# Varying an antibody interface against a bacterial ImmA/IrrE family metallo-endopeptidase

The starting design was an antibody Fv modelled against a bacterial ImmA/IrrE family metallo-endopeptidase, with its VH and VL loops spread over a surface of helices and loops. Every structure and effect on binding described here came from computation rather than experiment.

Target sequence: MPELQTLDPVAETIITFLHKIGLTVRYTALDDTTFLPGLHLEPGGLVVDPEKLKYPGDLLHEAGHLAVMTPERRSSTGQKAGDDLGDEIGAQCWSYAAAMHLRLPPQVVFHLDGYKGAADALIGNYSSGTIGVPLLQWMGLTLDTQRAAAEGKAPYPVMQRWLRQE

Starting design: VH: EVQLVQSGAEVKKPGESLKISCKGSGYTFILYNLGWVRQMPGKGLEWMGDIQTYYLYTYYSEKFKVQVTISADKSISTAYLQWSSLKASDTAMYYCARPLSDDNFALAYWGQGTLVTVSS VL: DIVMTQTPLSLSVTPGQPASISCRSSQSLVTDDEYNYLHWYLQKPGQSPQLLIYEASNRAEGVPDRFSGSGSGTDFTLKISRVEAEDVGVYYCMQSFQLPFTFGQGTKVEIK

A model of the two together, with the target as the first chain:
Amino acid sequence: MPELQTLDPVAETIITFLHKIGLTVRYTALDDTTFLPGLHLEPGGLVVDPEKLKYPGDLLHEAGHLAVMTPERRSSTGQKAGDDLGDEIGAQCWSYAAAMHLRLPPQVVFHLDGYKGAADALIGNYSSGTIGVPLLQWMGLTLDTQRAAAEGKAPYPVMQRWLRQE
Amino acid sequence: EVQLVQSGAEVKKPGESLKISCKGSGYTFILYNLGWVRQMPGKGLEWMGDIQTYYLYTYYSEKFKVQVTISADKSISTAYLQWSSLKASDTAMYYCARPLSDDNFALAYWGQGTLVTVSS
Amino acid sequence: DIVMTQTPLSLSVTPGQPASISCRSSQSLVTDDEYNYLHWYLQKPGQSPQLLIYEASNRAEGVPDRFSGSGSGTDFTLKISRVEAEDVGVYYCMQSFQLPFTFGQGTKVEIK
């Protein structure tokens, strides 16, 4: 398919994963008003303009916002995630784990154009498991090292659930 | 039709170098990792490592990390397994394999195998 | 490393009879989303391995429905409802839950 060959191969990998975990991805033409190039949210999923999508990792970041929403919020969200700091930390922590699951370099999500000199610090924060993991654990998505050991399970960045259920 | 075609059998002496290949066709090469599996004569299967074909990042089982190099040339849809100095204990069948998807790594497509024999 | 233990290591089956192969992992291969990172392969004599079952219970494309997989977490089973002559070979389980990926020792299935 010609349209499939114009998407970045990394975007195709990510979209396949998002479908598997239960998020939708819909393609349409978008104008230049979106916060991220070629991408915005809709209830339960993402809307992508294949011609304008510039950073495939933005798919994981936006999916991270949907993932940390309650099912009620996820089914009623507008085109933008809120700008609450907790939601942003949750989305970033989630998106790092998703990159590790797909064996993508974390720079795919924490790219220099979007994060500049902060990219390495953010990667360090989430790779160490010190930032965001308590929030995702509270949401029932993953386990810190102590809880994982007690339950005989793998800790972050292994995710026990991809989408928040409550 | 997805196919993985490996280079032919090799007979080598200890200390020699070797590079064997695996060419993928019938799919978009850079969308999938490509892994290597060893089978020693009369033994089971051992995962050696794989390569992420878009970024060319490699992951090795610790057992093989120092002994082999995994690489790829995406312009010709080909992955490689390479030894700088073969040992008699490297005598084995070597398979390349592609996962069904990069999120489950179920090895759905396999090459025909390359028999490597290392003897004095 | 996750250790994968298969039982039995060898199985002799009368044609048309069922066969059952067990695979146990040293740690859980399942997440709370119920994804099981356990796969089954058959290597027929003189051939490359072929995928039979992925994610514990899903048959790969073209695999006959006499093959089924079940189990979760640490205990998995491959069943052949009626063994045929073409089913002879060595069966392997493999985990892809964490690196390095590891195989069981194999179960050789023969016709008696």
């Amino acid at each position: 398919m010609p349209e499939l060959q114009t998407l970045d191969p990394v975007a195709e990998t990510i979209i396949t994963f998002l479908h598997k975990i239960g998020l939708t991805v819909r393609y349409t033409a978008l104008d230049d008003t979106t916060f991220l190039p070629g991408l915005h949210l809709e209830p339960g999923g993402l809307v992508v303009d294949p011609e304008k999508l510039k950073y495939p990792g933005d798919l994981l970041h936006e999916a991270g916002h949907l993932a940390v929403m309650t099912p009620e919020r996820r089914s009623s969200t507008g085109q933008k995630a809120g700008d609450d700091l907790g939601d942003e930390i949750g989305a970033q922590c989630w998106s790092y784990a998703a990159a590790m699951h797909l064996r993508l370099p974390p720079q795919v999500v924490f790219h220099l154009d979007g994060y500049k000199g902060a990219a390495d610090a953010l990667i360090g924060n989430y790779s160490s498991g010190t930032i965001g993991v308590p929030l995702l654990q509270w949401m029932g998505l993953t386990l810190d090292t102590q809880r994982a050991a007690a339950e005989g399970k793998a800790p972050y960045p292994v995710m026990q659930r991809w989408l928040r259920q409550e | 039709e997805v196919q993985l075609v490996q280079s032919g059998a090799e007979v080598k002496k200890p200390g020699e170098s070797l590079k064997i290949s695996c060419k993928g066709s019938g799919y978009t090469f850079i969308l999938y990792n490509l892994g290597w599996v060893r089978q020693m004569p009369g033994k089971g299967l051992e995962w050696m490592g794989d390569i992420q074909t878009y970024y060319l990042y490699t992951y090795y089982s610790e057992k093989f990390k120092v002994q082999v190099t995994i690489s790829a040339d995406k312009s010709i849809s080909t992955a490689y397994l390479q030894w700088s100095s073969l040992k008699a204990s490297d005598t084995a069948m070597y398979y390349c394999a592609r996962p069904l998807s990069d999120d489950n790594f179920a090895l759905a497509y396999w090459g025909q195998g390359t028999l490597v024999t290392v003897s004095s | 490393d996750i250790v994968m233990t298969q039982t039995p290591l060898s199985l002799s089956v009368t044609p048309g009879q069922p066969a059952s192969i067990s695979c146990r992992s040293s740690q859980s291969l399942v997440t709370d989303d119920e994804y099981n990172y356990l796969h089954w392969y058959l290597q027929k004599p003189g051939q490359s391995p072929q995928l039979l079952i992925y994610e514990a219970s899903n048959r790969a494309e073209g695999v006959p429905d006499r093959f089924s997989g079940s189990g979760s977490g640490t205990d998995f089973t491959l069943k052949i409802s009626r063994v045929e002559a073409e089913d002879v070979g060595v069966y392997y389980c493999m985990q892809s839950f964490q690196l390095p990926f590891t195989f069981g020792q194999g179960t050789k299935v023969e016709i008696k």

Numbering runs sequentially along each chain and follows no antibody scheme. The first and second VH loops covered target P9, V10, P105 and V108. Both chains surrounded target R103, and each offered an acidic side chain to target K20. The first VL loop lay along target Q160 to W162, pairing backbone with backbone.

## Candidate 1

The edit was Y to F at position 54 of VH, where the tyrosine rested against target P9 and V10. Predicted affinity fell sharply relative to the working design, and the tyrosine stayed.

The complex could not be modelled with confidence. Phenylalanine lacks only the hydroxyl, which suggests that this group mattered, although the original contacts did not show why.

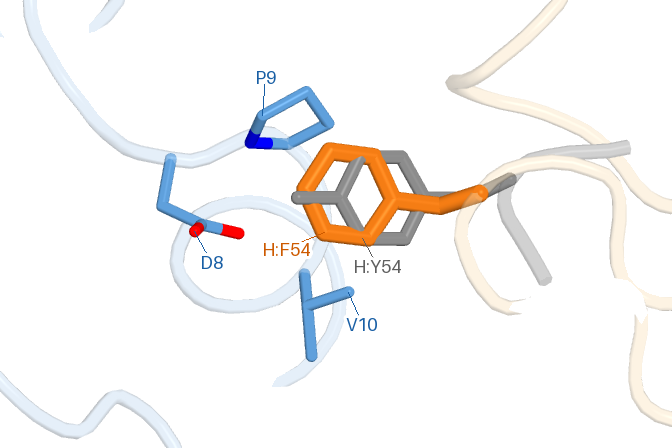
Y to F at position 54 of VH, with the old side chain in gray, the new one in orange, and target D8, P9 and V10 in blue. Dashes in these pictures mark polar contacts in a single prediction; the discussion ignores those that don't recur across predictions.

## Candidate 2

This candidate combined D to N at position 102 of VH with T to I at position 31 of VL. The aspartate grazed target H101 and L102, and the threonine lay against target Q160. The pair was predicted to be strongly affinity-enhancing, and both edits entered the working design.

VL I31 nestled against target M159 and W162, while VH N102 remained peripheral. New hydrogen bonds joined VH D103 to target H101, VL S28 to target G152, and VL D32 to the backbone of target W162. VL D32 gave up its salt bridge to target K153 and some contact with Q160. Isoleucine plausibly suited its nonpolar neighbours, but neither edit was tried alone, so the gain belongs to the pair.

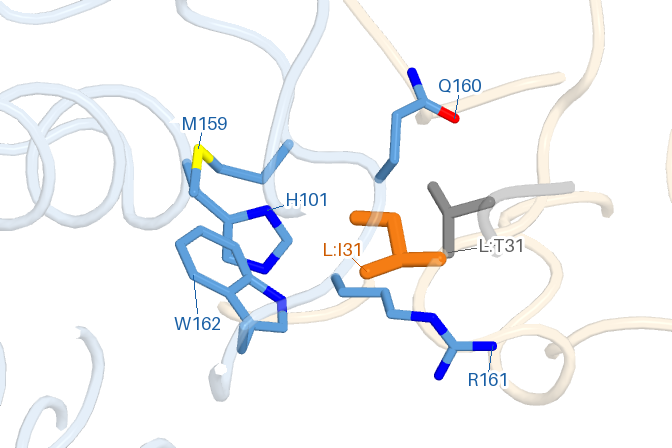
T to I at position 31 of VL, shown with target H101 and M159 to W162.

## Candidate 3

Next came D to T at position 32 of VL. The aspartate residue hydrogen-bonded to the target backbone at Q160 and W162 and leaned on R161. The takeaway was that predicted binding deteriorated severely, and the edit was dropped.

No reliable model of the complex emerged. A neutral, branched side chain may have supported this backbone pairing less well than aspartate did.

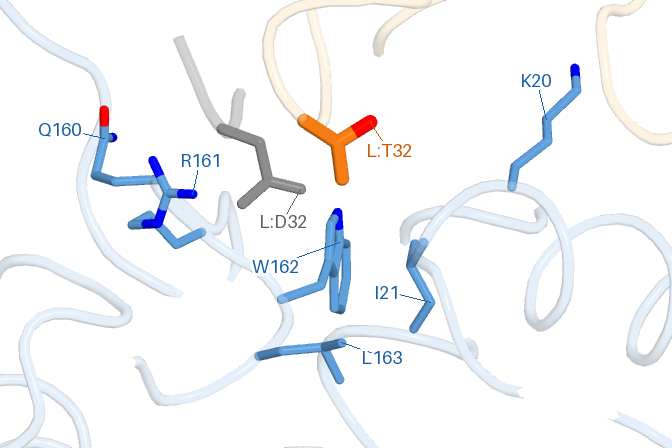
D to T at position 32 of VL, shown with target K20, I21 and Q160 to L163.

## Candidate 4

The edit L to S at position 31 of VH replaced a leucine that touched target P9. Computed affinity increased over the working design, and the serine was carried forward.

VH S31 only skimmed target P9 and T13, so new contacts did not explain the gain. A small polar residue may simply have been easier to accommodate there.

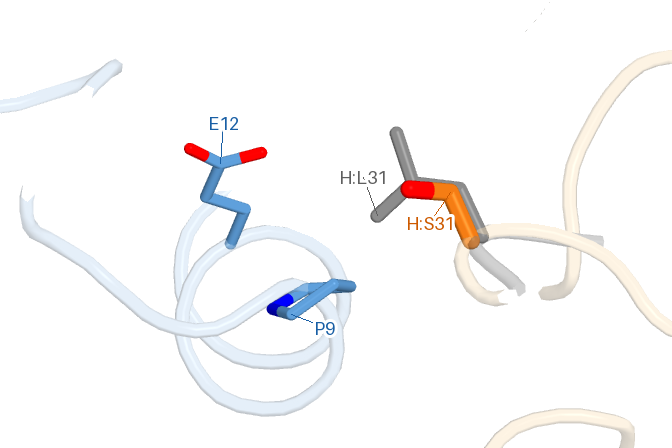
L to S at position 31 of VH, beside target P9 and E12.

## Candidate 5

This candidate carried F to W at position 97 of VL, where the ring sat against target V158. In the modelled complex the change was affinity-reducing, so phenylalanine remained.

Tryptophan still met target V158, and VL I31 added contact with target Q160. These contacts left the loss unexplained, though the larger ring may have fitted less comfortably.

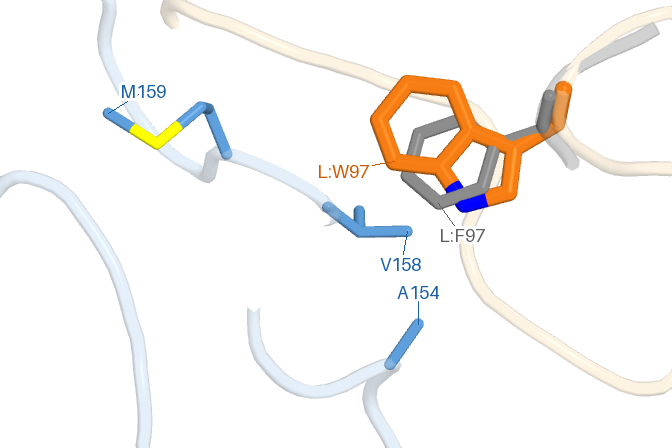
F to W at position 97 of VL, near target A154, V158 and M159.

## Candidate 6

The edit was I to L at position 30 of VH, whose isoleucine contacted target P9. Here, predicted binding held steady, and the working design kept isoleucine.

Leucine made only glancing contact with target P9, suggesting that close packing from this position contributed little.

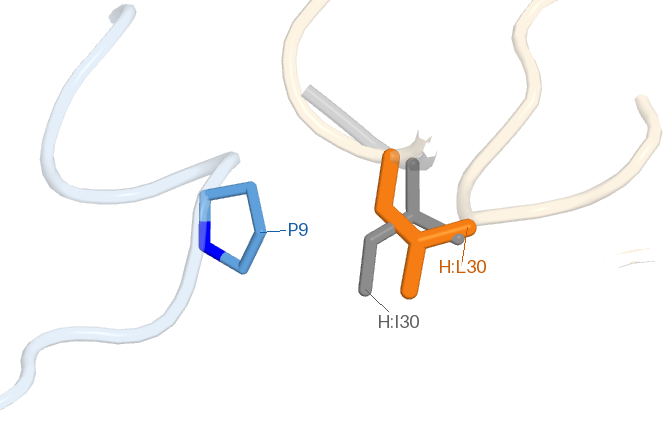
I to L at position 30 of VH, beside target P9.

## Candidate 7

The edit D to F at position 103 of VH replaced an aspartate that lay against target K20, formed a salt bridge with it, and hydrogen-bonded to target H101. Modelled affinity decreased relative to the working design, and the edit was set aside.

Phenylalanine pressed against target T16 and K20 but could make neither polar interaction. The added nonpolar contact apparently did not repay that loss.

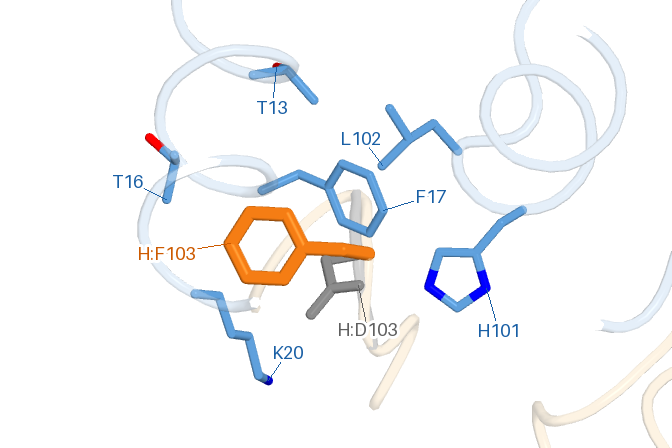
D to F at position 103 of VH, among target T13, T16, F17, K20, H101 and L102.

## Candidate 8

Next was F to E at position 101 of VL, where the ring lay against target R103. This change was predicted to enhance affinity and joined the working design.

Glutamate preserved the packing and added a salt bridge to target R103, while VH D50 regained the bridge it had made to that arginine at the start. Glutamate probably suited both parts of arginine, with methylene groups for its stem and a carboxylate for its charged tip.

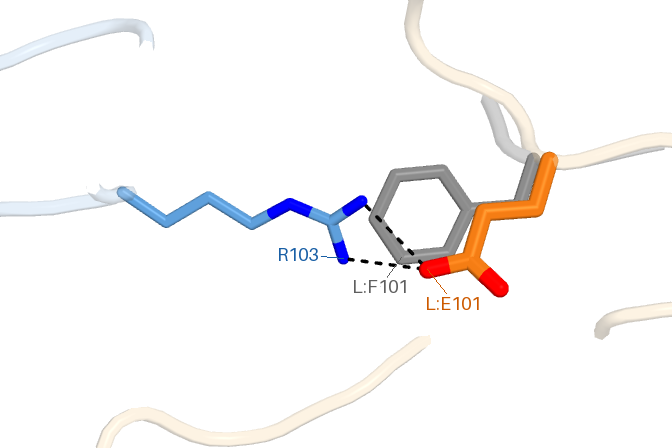
F to E at position 101 of VL, beside target R103.

## Candidate 9

The edit was Y to F at position 37 of VL. The tyrosine both touched target H101 and hydrogen-bonded to it. The upshot was little change in expected binding, and tyrosine was retained.

Phenylalanine kept the ring contact without the hydrogen bond, so this hydroxyl appeared dispensable, unlike that of VH Y54.

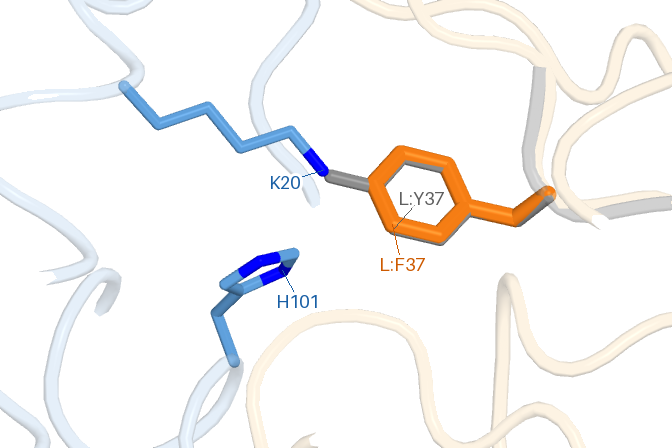
Y to F at position 37 of VL, near target K20 and H101.

## Candidate 10

This candidate carried S to G at position 28 of VL, where the backbone hydrogen-bonded to that of target G152. Predicted affinity roughly matched the working design, which kept its serine.

Glycine had no lasting contact with the target, implying that this outlying bond was worth little.

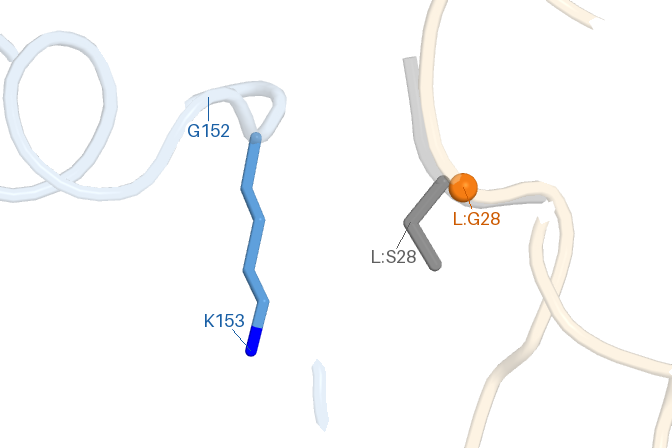
S to G at position 28 of VL, near target G152 and K153.

## Candidate 11

The edit was D to P at position 32 of VL. By now the aspartate formed a salt bridge with target R161, alongside its packing there and its bonds to the Q160 and W162 backbone. The change was computed to be strongly affinity-reducing and was discarded.

Proline kept only the packing against target R161. VL E34 reached target W162 and VL Y37 bonded to target K20, but VL Y35 and E55 lost polar links to K20, as did VH D103 to target H101. Proline has neither an amide hydrogen nor a charge, which likely undid the local pairing and shifted the wider interface.

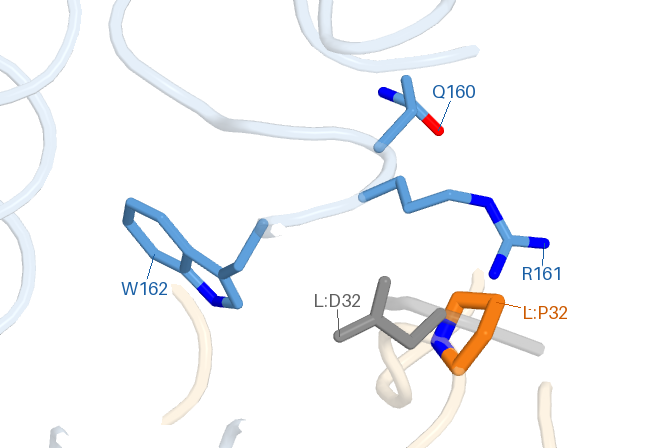
D to P at position 32 of VL, beside target Q160, R161 and W162.

## Candidate 12

Here I to T at position 30 of VH accompanied Y to F at position 35 of VL. The isoleucine touched target P9, while the tyrosine lay along target K20 and bonded to its backbone. Taken together, the edits left predicted binding about level, and neither was kept.

Threonine just brushed target P9, and phenylalanine retained the K20 packing without the hydrogen bond. Both losses seemed tolerable, although offsetting effects could not be excluded.

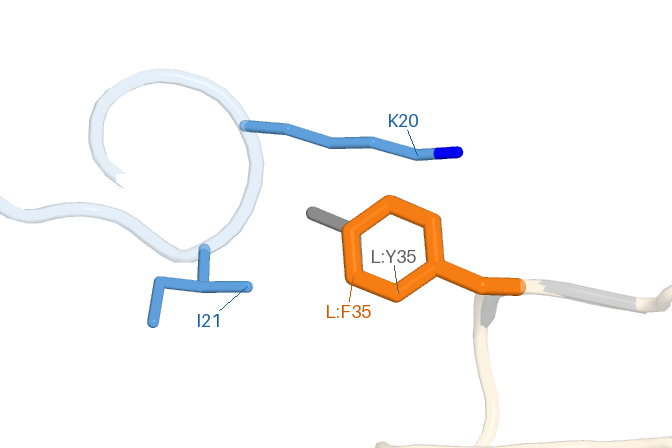
Y to F at position 35 of VL, near target K20 and I21.

## Candidate 13

The edit D to T at position 32 of VL recurred, now on the updated working design, where aspartate engaged target Q160, R161 and W162. Predicted affinity dropped far below that of the working design, and aspartate stayed.

Threonine hardly reached those residues, and VL I31 lost contact with target M159. As with proline, the result suggested that aspartate's charge and hydrogen bonding held this loop against the target.

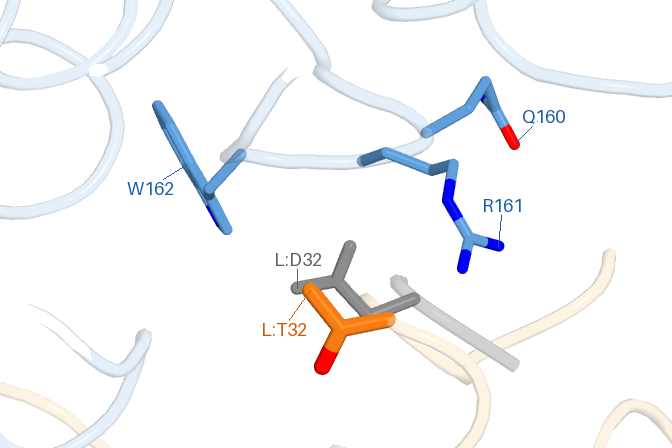
D to T at position 32 of VL, beside target Q160, R161 and W162.

## Candidate 14

This candidate paired S to Q at position 96 with E to D at position 101, both in VL. The serine grazed target R103, while the glutamate packed against it and formed a salt bridge. The combination was predicted to reduce affinity and was not adopted.

VL Q96 remained marginal, and VL D101 kept the bridge but lost the packing. VH N102 gained contact with target T13, VH Y59 moved its hydrogen bond from the backbone of target R103 to L104, and VH D103 let go of target K20. The shorter acid may have drawn the interface out of position, but the glutamine could also have contributed.

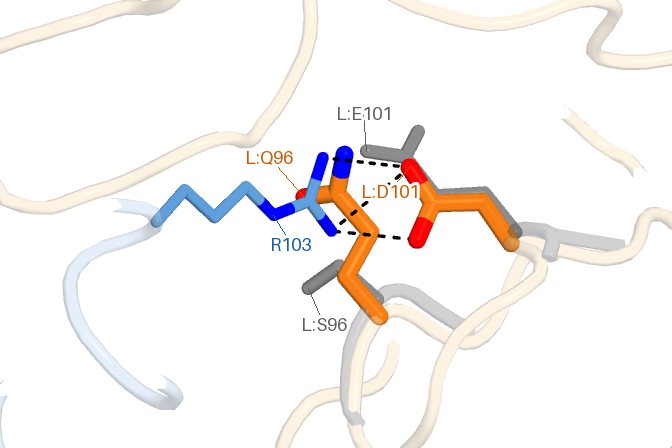
E to D at position 101 and S to Q at position 96 of VL, near target R103.

## Candidate 15

The edit was Y to I at position 57 of VH, where the ring rested on target P105. The result was essentially steady predicted binding, and tyrosine remained.

Isoleucine also covered target P105, suggesting that nonpolar surface sufficed without an aromatic ring.

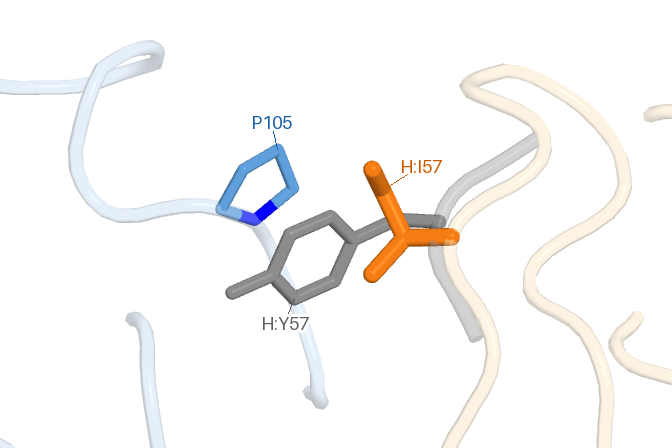
Y to I at position 57 of VH, beside target P105.

## Candidate 16

The edit F to D at position 105 of VH replaced a ring that contacted target L102 and R103. Computed affinity declined relative to the working design, so phenylalanine stayed.

Aspartate formed a salt bridge with target R103 but lost the ring's packing, and VL E101 also stopped packing against that arginine. New hydrogen bonds from VH D103 to target H101 and VL Q27 to target A154 did not compensate. With VH D50 and VL E101 already nearby, another acid probably offered less than the ring had.

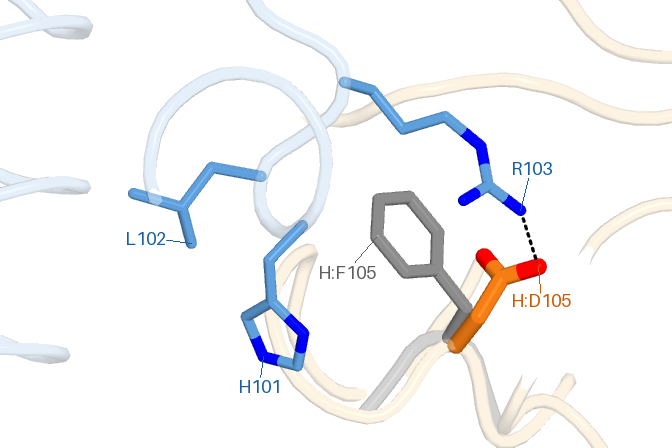
F to D at position 105 of VH, near target H101, L102 and R103.

## The final design

Candidate 8 was the best overall, with predicted binding far better than at the start. In VH it carried L to S at position 31 and D to N at position 102. In VL it carried T to I at position 31 and F to E at position 101.

Final design: VH: EVQLVQSGAEVKKPGESLKISCKGSGYTFISYNLGWVRQMPGKGLEWMGDIQTYYLYTYYSEKFKVQVTISADKSISTAYLQWSSLKASDTAMYYCARPLSNDNFALAYWGQGTLVTVSS VL: DIVMTQTPLSLSVTPGQPASISCRSSQSLVIDDEYNYLHWYLQKPGQSPQLLIYEASNRAEGVPDRFSGSGSGTDFTLKISRVEAEDVGVYYCMQSFQLPETFGQGTKVEIK

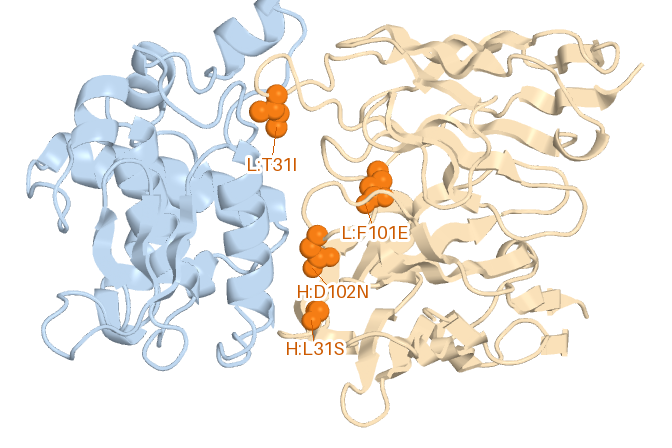
The whole final complex, with the target in pale blue, the binder in pale orange, and side chains that differ from the start as orange spheres.

## What this target wants from a binder

The predictions favored acids facing the target's basic residues, supported by close packing. Target R103 was best served by VL E101 and VH D50 together with the ring of VH F105. Target K20 paired with VH D103 and VL E55. Along target M159 to W162, the models favored aspartate at VL 32, beside a nonpolar VL I31 whose benefit was seen only together with VH N102.

Near target P9 and V10, the predictions preferred tyrosine at VH 54 and serine over leucine at VH 31. VH 30 and 57 and VL 28, 35 and 37 tolerated the replacements tried.

The largest predicted losses came from replacing VL D32 or removing the hydroxyl of VH Y54. The models also argued against enlarging VL F97 to tryptophan, making VH D103 aromatic, making VH F105 acidic, or combining a shorter acid at VL 101 with glutamine at VL 96.